Aromatic, Greasy and Charged Contacts in a Nanobody Interface with an NTF2 Family Protein

The target was a nuclear transport factor 2 family protein from Thalassotalea, and its binding site posed a mixed chemical problem. A greasy pocket lay beside a patch of acidic side chains, and a little further off a lysine stood next to a proline-bearing loop. A binder therefore had to bury hydrophobic groups, answer negative charge and cover a basic edge, all from a few loops. The structures and binding effects described here were computed by models, and none of them was an experimental finding.

The target sequence was: MRVLRSFFIAFTLLTLSLQANAEAEFPPSFQPVIDIFSGLSDGDKDKVKNSVTDDFILLEQGEVWDLEITLSIVKGPIPRTNGFNIISSDIRDDLALYNYWTQSKIGEGDNPSVITWLESVVVVKTDQGWKLQQFHSTKVPPEKVPADLKVIEAR

The starting binder, a nanobody, had the sequence: QVQLQESGGGLVQAGGSLRLSCAASGISISESEVAWYRQTPGKQRERIAIIFEDGIIRYVDSVKGRFTISRDDAKNTMYLQMNSLIPEDTAVYYCNLRLFRPLGIEEFWGRGTQVTVSS

Predicted complex (target, then binder):
């Protein structure tokens, strides 16, 4: 009886540790950000489309992209990993705001391209889950990237 | 709308030099990764030289010390100086431009220019 309870406690602690690691990485309302980046990495237009609202808008470097333009740049799979560091968030019942760093490693081999962005998003809760409504990104010159920047890779 | 135009290819004797140019229009190269590739018949296109966005330059071993990649952002043009040419350098040479966006990569290719190195 007591030995059986100790065995169940050890098994439960192992499963809680695995669940905690998976859930501790990012809030659920951040998942559309992870999904759009992984969709682009995989060349998966459906994943990109399902990550955003119909009125999705992207702002970058003096350009304004709607969903049609955003989907037009989705190509075949590319060797790209993406990591994130949330600076601040405001999470409400049906709206979330995030400010965060993104760092991507692009290309195979020993010398991938390492690109860093500062990003701001509006995420909204729909009947189909959380989706990106607005995405703003600024590319960060390498010399302005904090030396102590740490990102968490996610797919 | 975005176009890359190579020039400076041709026939050259072994030991000679060529300078390839690649002029870009419809996009600025100043915040892009720039590279040169080459392709011989029956082989895959090989990247031989690159300038990364942070200004780091890399070459494959077969061209290191003989070839120099450079860029002139004011002229929107990239270059490949090719010295001490050997017959194995005979290929079609392509310029390549990559613009990294958070949500994608825009990649552009030139049409290629033939380099033929005679023994």
């Amino acid at each position: 009886m007591r030995v059986l309870r100790s065995f169940f406690i050890a098994f439960t602690l192992l499963t809680l540790s695995l669940q905690a690691n998976a859930e501790a990485e990012f809030p659920p309302s951040f998942q559309p950000v992870i999904d759009i980046f992984s969709g682009l990495s995989d060349g998966d237009k459906d994943k990109v489309k399902n990550s955003v609202t119909d009125d999705f808008i992207l702002l970058e470097q003096g350009e304004v992209w709607d969903l049609e333009i955003t989907l037009s740049i989705v190509k075949g799979p590319i060797p790209r990993t993406n990591g994130f560091n949330i600076i601040s968030s405001d999470i409400r019942d049906d709206l979330a705001l995030y400010n965060y760093w993104t760092q991507s490693k692009i290309g195979e081999g020993d010398n991938p391209s390492v690109i860093t962005w500062l990003e701001s998003v509006v995420v909204v809760k729909t009947d189909q889950g959380w989706k990106l409504q607005q995405f703003h990104s600024t590319k960060v010159p390498p010399e302005k990237v904090p030396a102590d920047l740490k990102v968490i890779e996610a797919r | 709308q975005v176009q890359l135009q190579e020039s400076g290819g041709g026939l050259v004797q072994a030991g000679g030099s060529l300078r390839l140019s690649c002029a870009a229009s419809g996009i600025s190269i100043s915040e892009s990764e720039v590279a040169w590739y080459r392709q011989t018949p029956g082989k895959q296109r090989e990247r031989i030289a690159i300038i990364f966005e942070d200004g780091i330059i890399r070459y494959v071993d077969s061209v290191k010390g003989r070839f120099t990649i450079s860029r002139d952002d004011a002229k929107n043009t990239m270059y490949l100086q090719m010295n001490s040419l050997i017959p194995e350098d005979t290929a079609v040479y392509y310029c390549n431009l990559r613009l990294f966006r958070p949500l994608g990569i825009e990649e552009f290719w030139g049409r290629g220019t033939q380099v033929t190195v005679s023994s």

Residues were numbered sequentially along each chain, not by an antibody scheme. In the starting model, the third binding loop (CDR3) did most of the work. Binder Leu103 filled the pocket formed by target Ile36, Phe37, Leu40, Leu58 and Phe135, Arg101 paired with target Glu60 and Glu63, and Phe100 lay against Ile106, Ser113 and Ile115. From CDR2, Glu53 formed a salt bridge with target Lys139. This was the first working design.

The first mutant carried phenylalanine 100 to alanine, in CDR3, and was predicted to underperform the working design, which was kept. Phe100 had covered target Ile106, Ser113 and Ile115. With Ala100 the model no longer placed the binder with confidence, so no new contacts could be read. A plausible reason is that the small methyl group left this largely hydrophobic surface uncovered.

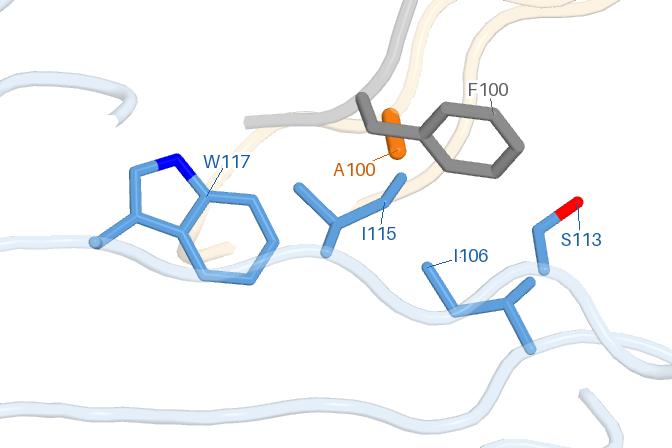
Phenylalanine 100 to alanine, with the old side chain in gray, the new one in orange, and target Ile106, Ser113, Ile115 and Trp117 in blue. In every panel, a dashed line is a polar contact in that particular model; the text goes by what most predictions agree on, which may be fewer bonds.

What the replacement of glutamate 53 by tryptophan, in CDR2, did to predicted binding was strengthen it, by a large margin, and the mutant became the working design. Glu53 had touched target Ile115 and paired with Lys139. Trp53 gave up that salt bridge but lay across Ile115, Lys139 and Pro142. The broad aromatic surface probably suited this mostly nonpolar patch better than a single charge pair did.

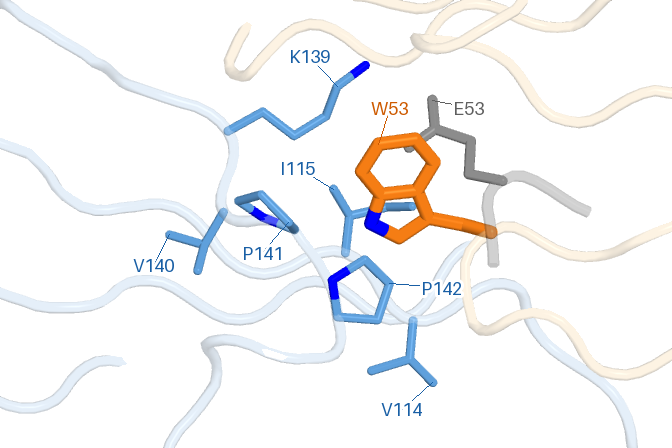
Glutamate 53 to tryptophan, with target Val114, Ile115, Lys139, Val140, Pro141 and Pro142.

The next mutant combined four replacements: tryptophan 53 back to glutamate and aspartate 54 to asparagine in CDR2, with leucine 99 to phenylalanine and phenylalanine 100 to asparagine in CDR3. The predicted effect on affinity was strongly detrimental, and the working design stood. Trp53 and Phe100 had both been covering target Ile115, while Asp54 and Leu99 had made only marginal contact. The model found no trustworthy placement for the mutant. Losing two aromatic side chains together may account for this, but the combination does not show which replacement mattered most.

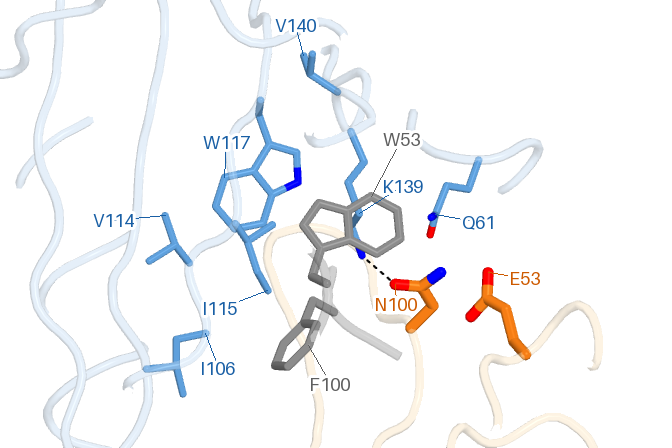
Phenylalanine 100 to asparagine and tryptophan 53 to glutamate, with target Gln61, Ile106, Val114, Ile115, Trp117, Lys139 and Val140.

With arginine 58 to phenylalanine in CDR2, and phenylalanine 100 to tyrosine, leucine 103 to isoleucine and isoleucine 105 to leucine in CDR3, the target was predicted to find the binder a looser partner. The working design was retained. Tyr100 kept the contacts of Phe100 and added a hydrogen bond to target Ser113. Elsewhere, Phe58 lost the hydrogen bond that Arg58 had made to Asn111, Ile103 no longer touched Phe37, and Leu105 lost contact with Ile106. The poorer fit at these three positions may have outweighed the added bond, although their effects cannot be separated.

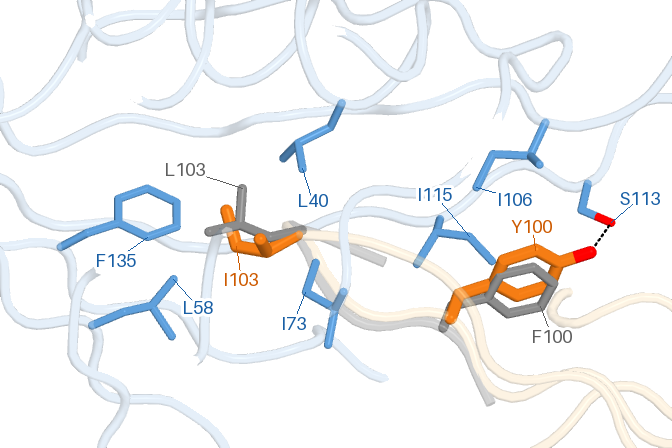
Leucine 103 to isoleucine and phenylalanine 100 to tyrosine, with target Leu40, Leu58, Ile73, Ile106, Ser113, Ile115 and Phe135.

Another fourfold mutant carried aspartate 54 to tyrosine in CDR2, and arginine 98 to tyrosine, leucine 99 to glutamate and leucine 103 to asparagine in CDR3. It was predicted to fall far short of the working design and was not carried forward. Arg98 had been hydrogen-bonded to target Ser113, and Leu103 had filled the greasy pocket. No reliable pose emerged for the mutant. A polar asparagine facing that pocket is a likely contributor, but it was not tested alone.

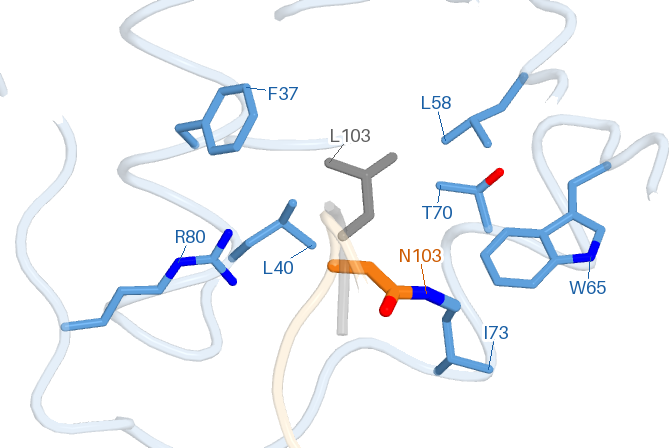
Leucine 103 to asparagine, with target Phe37, Leu40, Leu58, Trp65, Thr70, Ile73 and Arg80.

What arginine 101 to tryptophan, in CDR3, did to predicted binding was leave it about as it was, so the working design did not change. Arg101 had paired with target Glu60 and Glu63 and lain against Trp65. Trp101 lost the charge pairing but covered Glu60, Gln61, Glu63 and Trp65. Broad aromatic contact seems to have compensated for the missing positive charge.

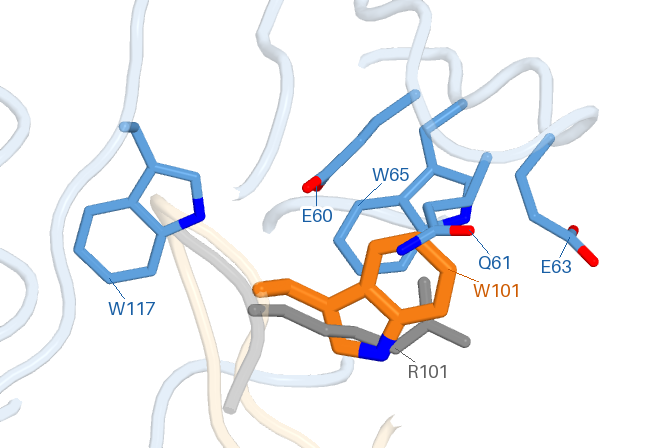
Arginine 101 to tryptophan, with target Glu60, Gln61, Glu63, Trp65 and Trp117.

For arginine 101 to glycine, the predicted effect on affinity was severely detrimental, and the working design remained in place. Gly101 had no side chain with which to reach the acidic patch, and only grazed target Glu60 and Trp117. Since tryptophan had been tolerated here, the position appears to need a substantial side chain, though not necessarily a charged one.

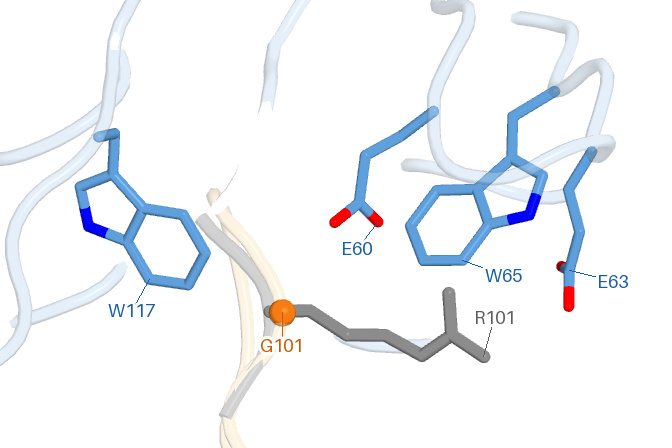
Arginine 101 to glycine, with target Glu60, Glu63, Trp65 and Trp117.

With proline 102 to asparagine engineered into CDR3, the target was predicted to find the binder an essentially unchanged partner, and the working design was kept. Pro102 had touched Phe37, Glu60, Trp117, Phe135 and Ser137 of the target, with a backbone hydrogen bond to Arg80. Asn102 added a backbone bond to Glu60 and side-chain bonds to Glu119 and Ser137, but contact with Phe135 was lost, as was the salt bridge from binder Arg101 to Glu60. These gains and losses may roughly have cancelled.

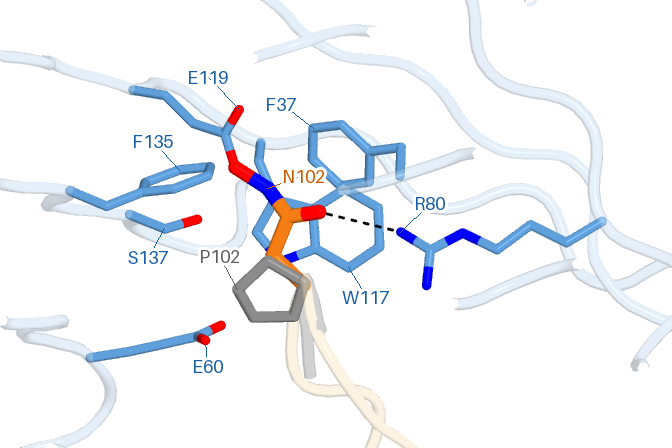
Proline 102 to asparagine, with target Phe37, Glu60, Arg80, Trp117, Glu119, Phe135 and Ser137.

The proline 102 to alanine mutant was predicted to outperform the working design and replaced it. Ala102 kept contact with target Phe37, Trp117 and Phe135, and its backbone bonded to both Glu60 and Arg80. Here too, Arg101 lost its salt bridge to Glu60. The second backbone bond cannot be the whole reason, because asparagine had gained it without benefit. A small, nonpolar side chain may simply have suited these aromatic neighbours better.

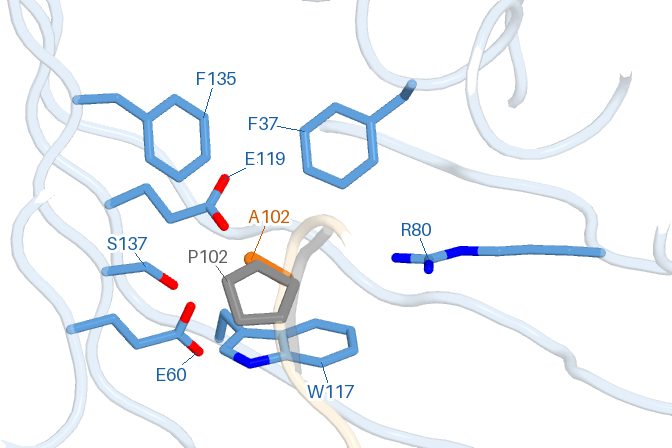
Proline 102 to alanine, with target Phe37, Glu60, Arg80, Trp117, Glu119, Phe135 and Ser137.

What arginine 58 to glutamine in CDR2, with arginine 98 to valine, leucine 103 to phenylalanine and glycine 104 to lysine in CDR3, did to predicted binding was strengthen it. The fourfold mutant became the working design. Phe103 held the same five pocket residues as Leu103, and Lys104 lay against target Trp65 and Ile73, which Gly104 had hardly reached. Positions 58 and 98 made little or no contact before or after. In exchange, Arg101 left Trp65 and Ala102 left Phe37. The larger hydrophobic surface at 103 and 104 may have helped, but no single replacement can be credited.

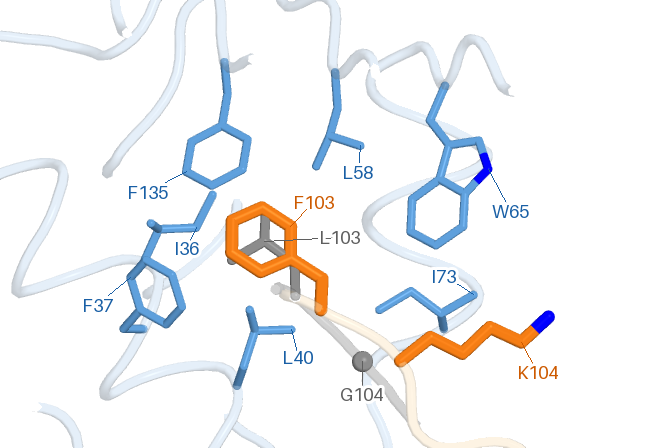
Leucine 103 to phenylalanine and glycine 104 to lysine, with target Ile36, Phe37, Leu40, Leu58, Trp65, Ile73 and Phe135.

For tryptophan 53 to leucine, in CDR2, the predicted effect on affinity was detrimental, and the working design was retained. Leu53 still touched target Ile115 but lost Lys139 and Pro142, and neighbouring Phe52 lost its contact with Asn111. A new hydrogen bond from Gln58 to Asn111 did not make up the difference. Leucine is greasy, but probably too small to cover this patch as tryptophan had.

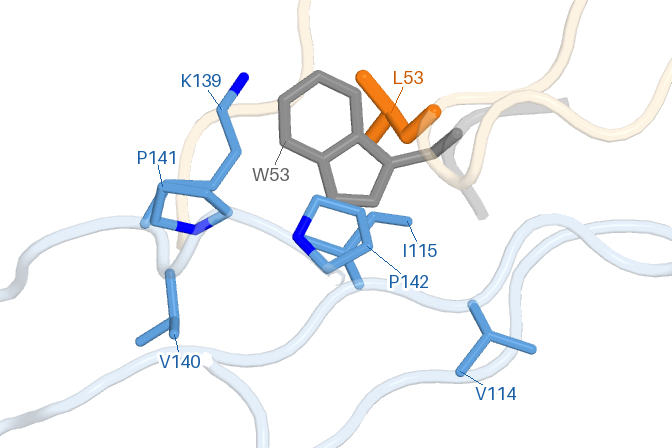
Tryptophan 53 to leucine, with target Val114, Ile115, Lys139, Val140, Pro141 and Pro142.

With phenylalanine 52 to tyrosine in CDR2, and alanine 102 to asparagine, phenylalanine 103 to valine and isoleucine 105 to valine in CDR3, the target was predicted to find the binder a much looser partner. The working design stood. Tyr52 and Asn102 both gained hydrogen bonds. Val103, however, lost Ile36, Phe37 and Phe135 from its pocket contacts, and Val105 no longer reached Ile106. Reduced hydrophobic burial probably outweighed the added polar contacts, though the four effects remain entangled.

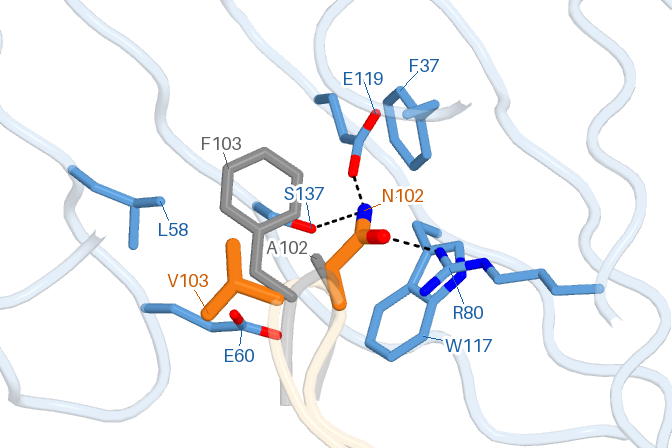
Alanine 102 to asparagine and phenylalanine 103 to valine, with target Phe37, Leu58, Glu60, Arg80, Trp117, Glu119 and Ser137.

The next mutant combined glutamate 33 to aspartate in CDR1, tryptophan 53 to methionine in CDR2, and arginine 101 to glycine and alanine 102 to proline in CDR3. It was predicted to underperform the working design by a wide margin and was set aside. Asp33 kept the hydrogen bond to target Ser113, and Met53 kept all three contacts of Trp53. Gly101 lost the grip on Glu60, Gln61 and Glu63, and Pro102 lost the backbone bond to Glu60. The glycine is a likely contributor, given its earlier result alone, but its share here is unknown.

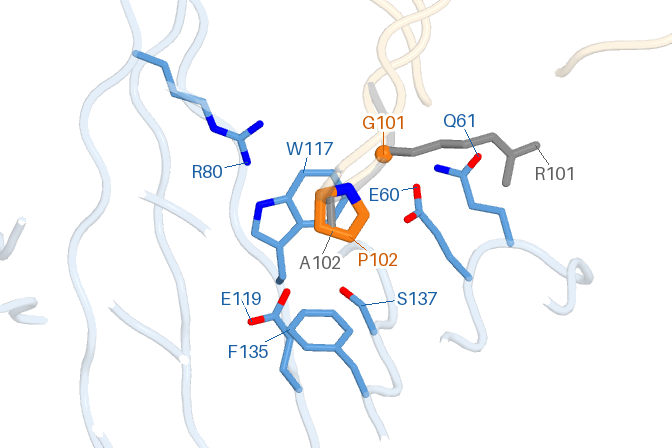
Alanine 102 to proline and arginine 101 to glycine, with target Glu60, Gln61, Arg80, Trp117, Glu119, Phe135 and Ser137.

What leucine 99 to threonine, in CDR3, did to predicted binding was leave it about as it was, and the working design was unchanged. Both side chains only brushed target Lys139. Arg101 gained a hydrogen bond to the backbone of Glu60, with no clear benefit. A side chain so lightly engaged probably had little to lose.

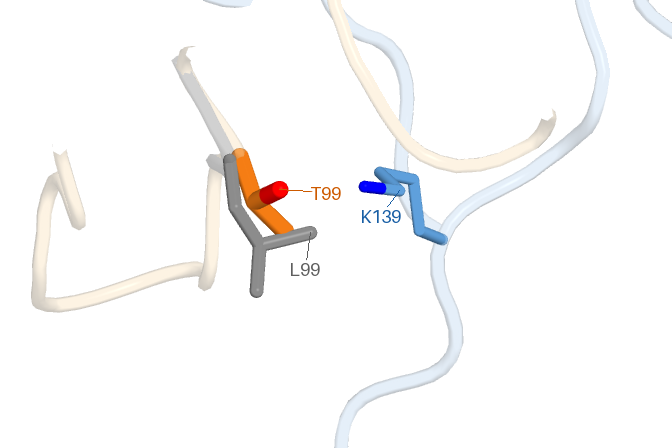
Leucine 99 to threonine, with target Lys139.

For phenylalanine 100 to methionine, the predicted effect on affinity was strongly detrimental, so the working design was kept. Met100 retained contact with target Ile106, Ser113 and Ile115, and the backbone bond to Lys139. The listed contacts therefore do not explain the loss. Phenylalanine's aromatic ring may matter here beyond the contacts it makes.

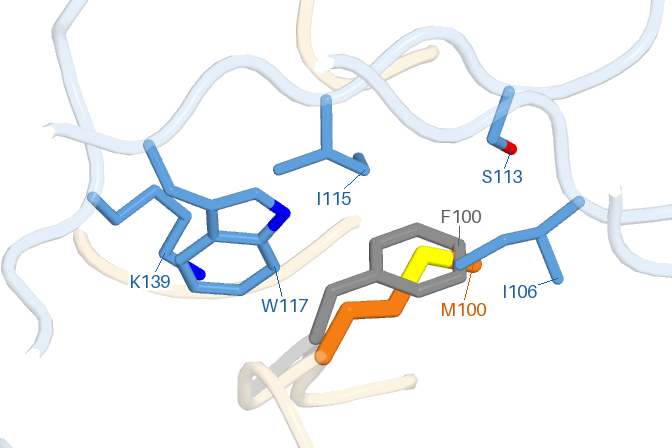
Phenylalanine 100 to methionine, with target Ile106, Ser113, Ile115, Trp117 and Lys139.

With glutamate 33 to histidine in CDR1, the target was predicted to find the binder a much looser partner, and the working design remained. His33 preserved the hydrogen bond to target Ser113. Away from the replacement, Phe52 lost Asn111, and binder Glu106 came close to target Glu63, where like charges would repel. These shifts may have contributed, but the contacts at position 33 itself give no explanation.

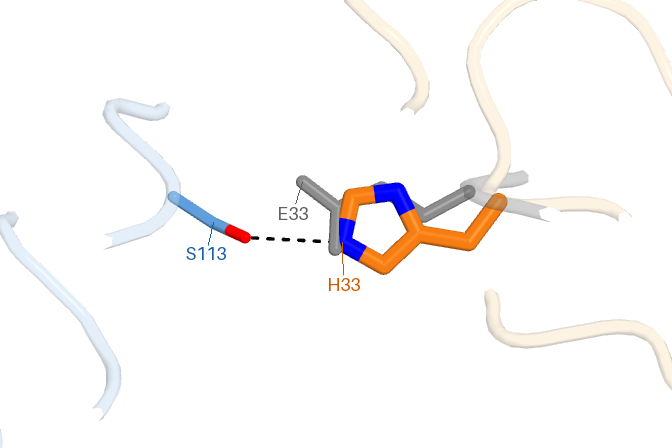
Glutamate 33 to histidine, with target Ser113.

The last mutant, tryptophan 53 to glutamate, was predicted to underperform the working design, which was kept. Glu53 regained the salt bridge to target Lys139 and still touched Ile115, but lost Pro142, while Phe52 lost Asn111. As before, one charge pair seems to have been a poor substitute for the broad aromatic surface.

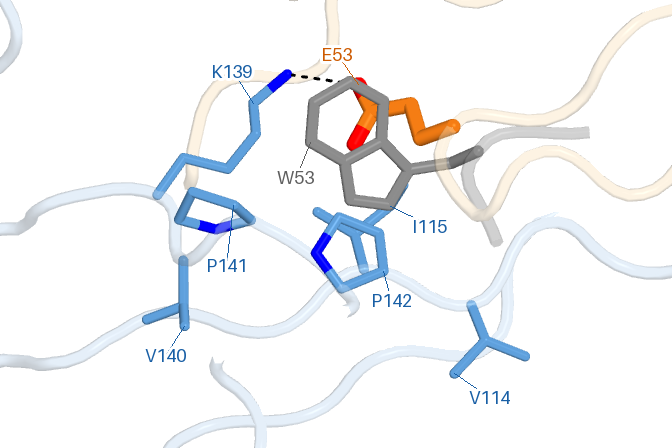
Tryptophan 53 to glutamate, with target Val114, Ile115, Lys139, Val140, Pro141 and Pro142.

The best design overall was thus the one that joined tryptophan 53 and alanine 102 to glutamine 58, valine 98, phenylalanine 103 and lysine 104. It was predicted to bind far better than the starting nanobody, and had the sequence: QVQLQESGGGLVQAGGSLRLSCAASGISISESEVAWYRQTPGKQRERIAIIFWDGIIQYVDSVKGRFTISRDDAKNTMYLQMNSLIPEDTAVYYCNLVLFRAFKIEEFWGRGTQVTVSS

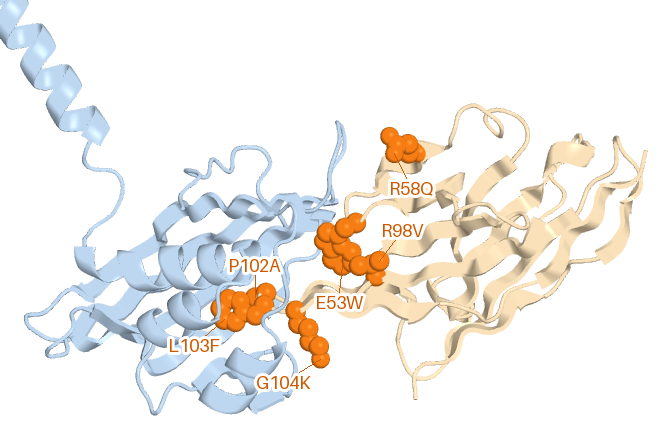
The whole final complex, with the target in pale blue, the binder in pale orange, and the side chains that differ from the start as orange spheres.

Taken together, the predictions favor a binder that meets this target with broad hydrophobic surfaces and a well-covered acidic patch. Position 53 favored tryptophan over Ile115, Lys139 and Pro142; glutamate and leucine were both weaker there. Position 100 favored phenylalanine against Ile106, Ser113 and Ile115, since alanine and methionine each cost affinity, while tyrosine was seen only in a weaker combination. Position 101 needed a sizeable side chain beside Glu60 and Glu63: arginine and tryptophan served about equally, and glycine should be avoided. Position 102 favored small alanine over proline, with asparagine no better than proline.

The pocket around Leu40 and Leu58 appears to want a large greasy side chain from position 103. Phenylalanine came with a gain, and isoleucine, valine and asparagine with losses, but always alongside other replacements. Lysine 104 is likewise promising but unproven alone. Glutamate 33 is best kept in preference to histidine, for reasons the contacts leave open, whereas position 99 tolerated threonine. The broader caution is that an added hydrogen bond or salt bridge did not reliably repay lost hydrophobic cover.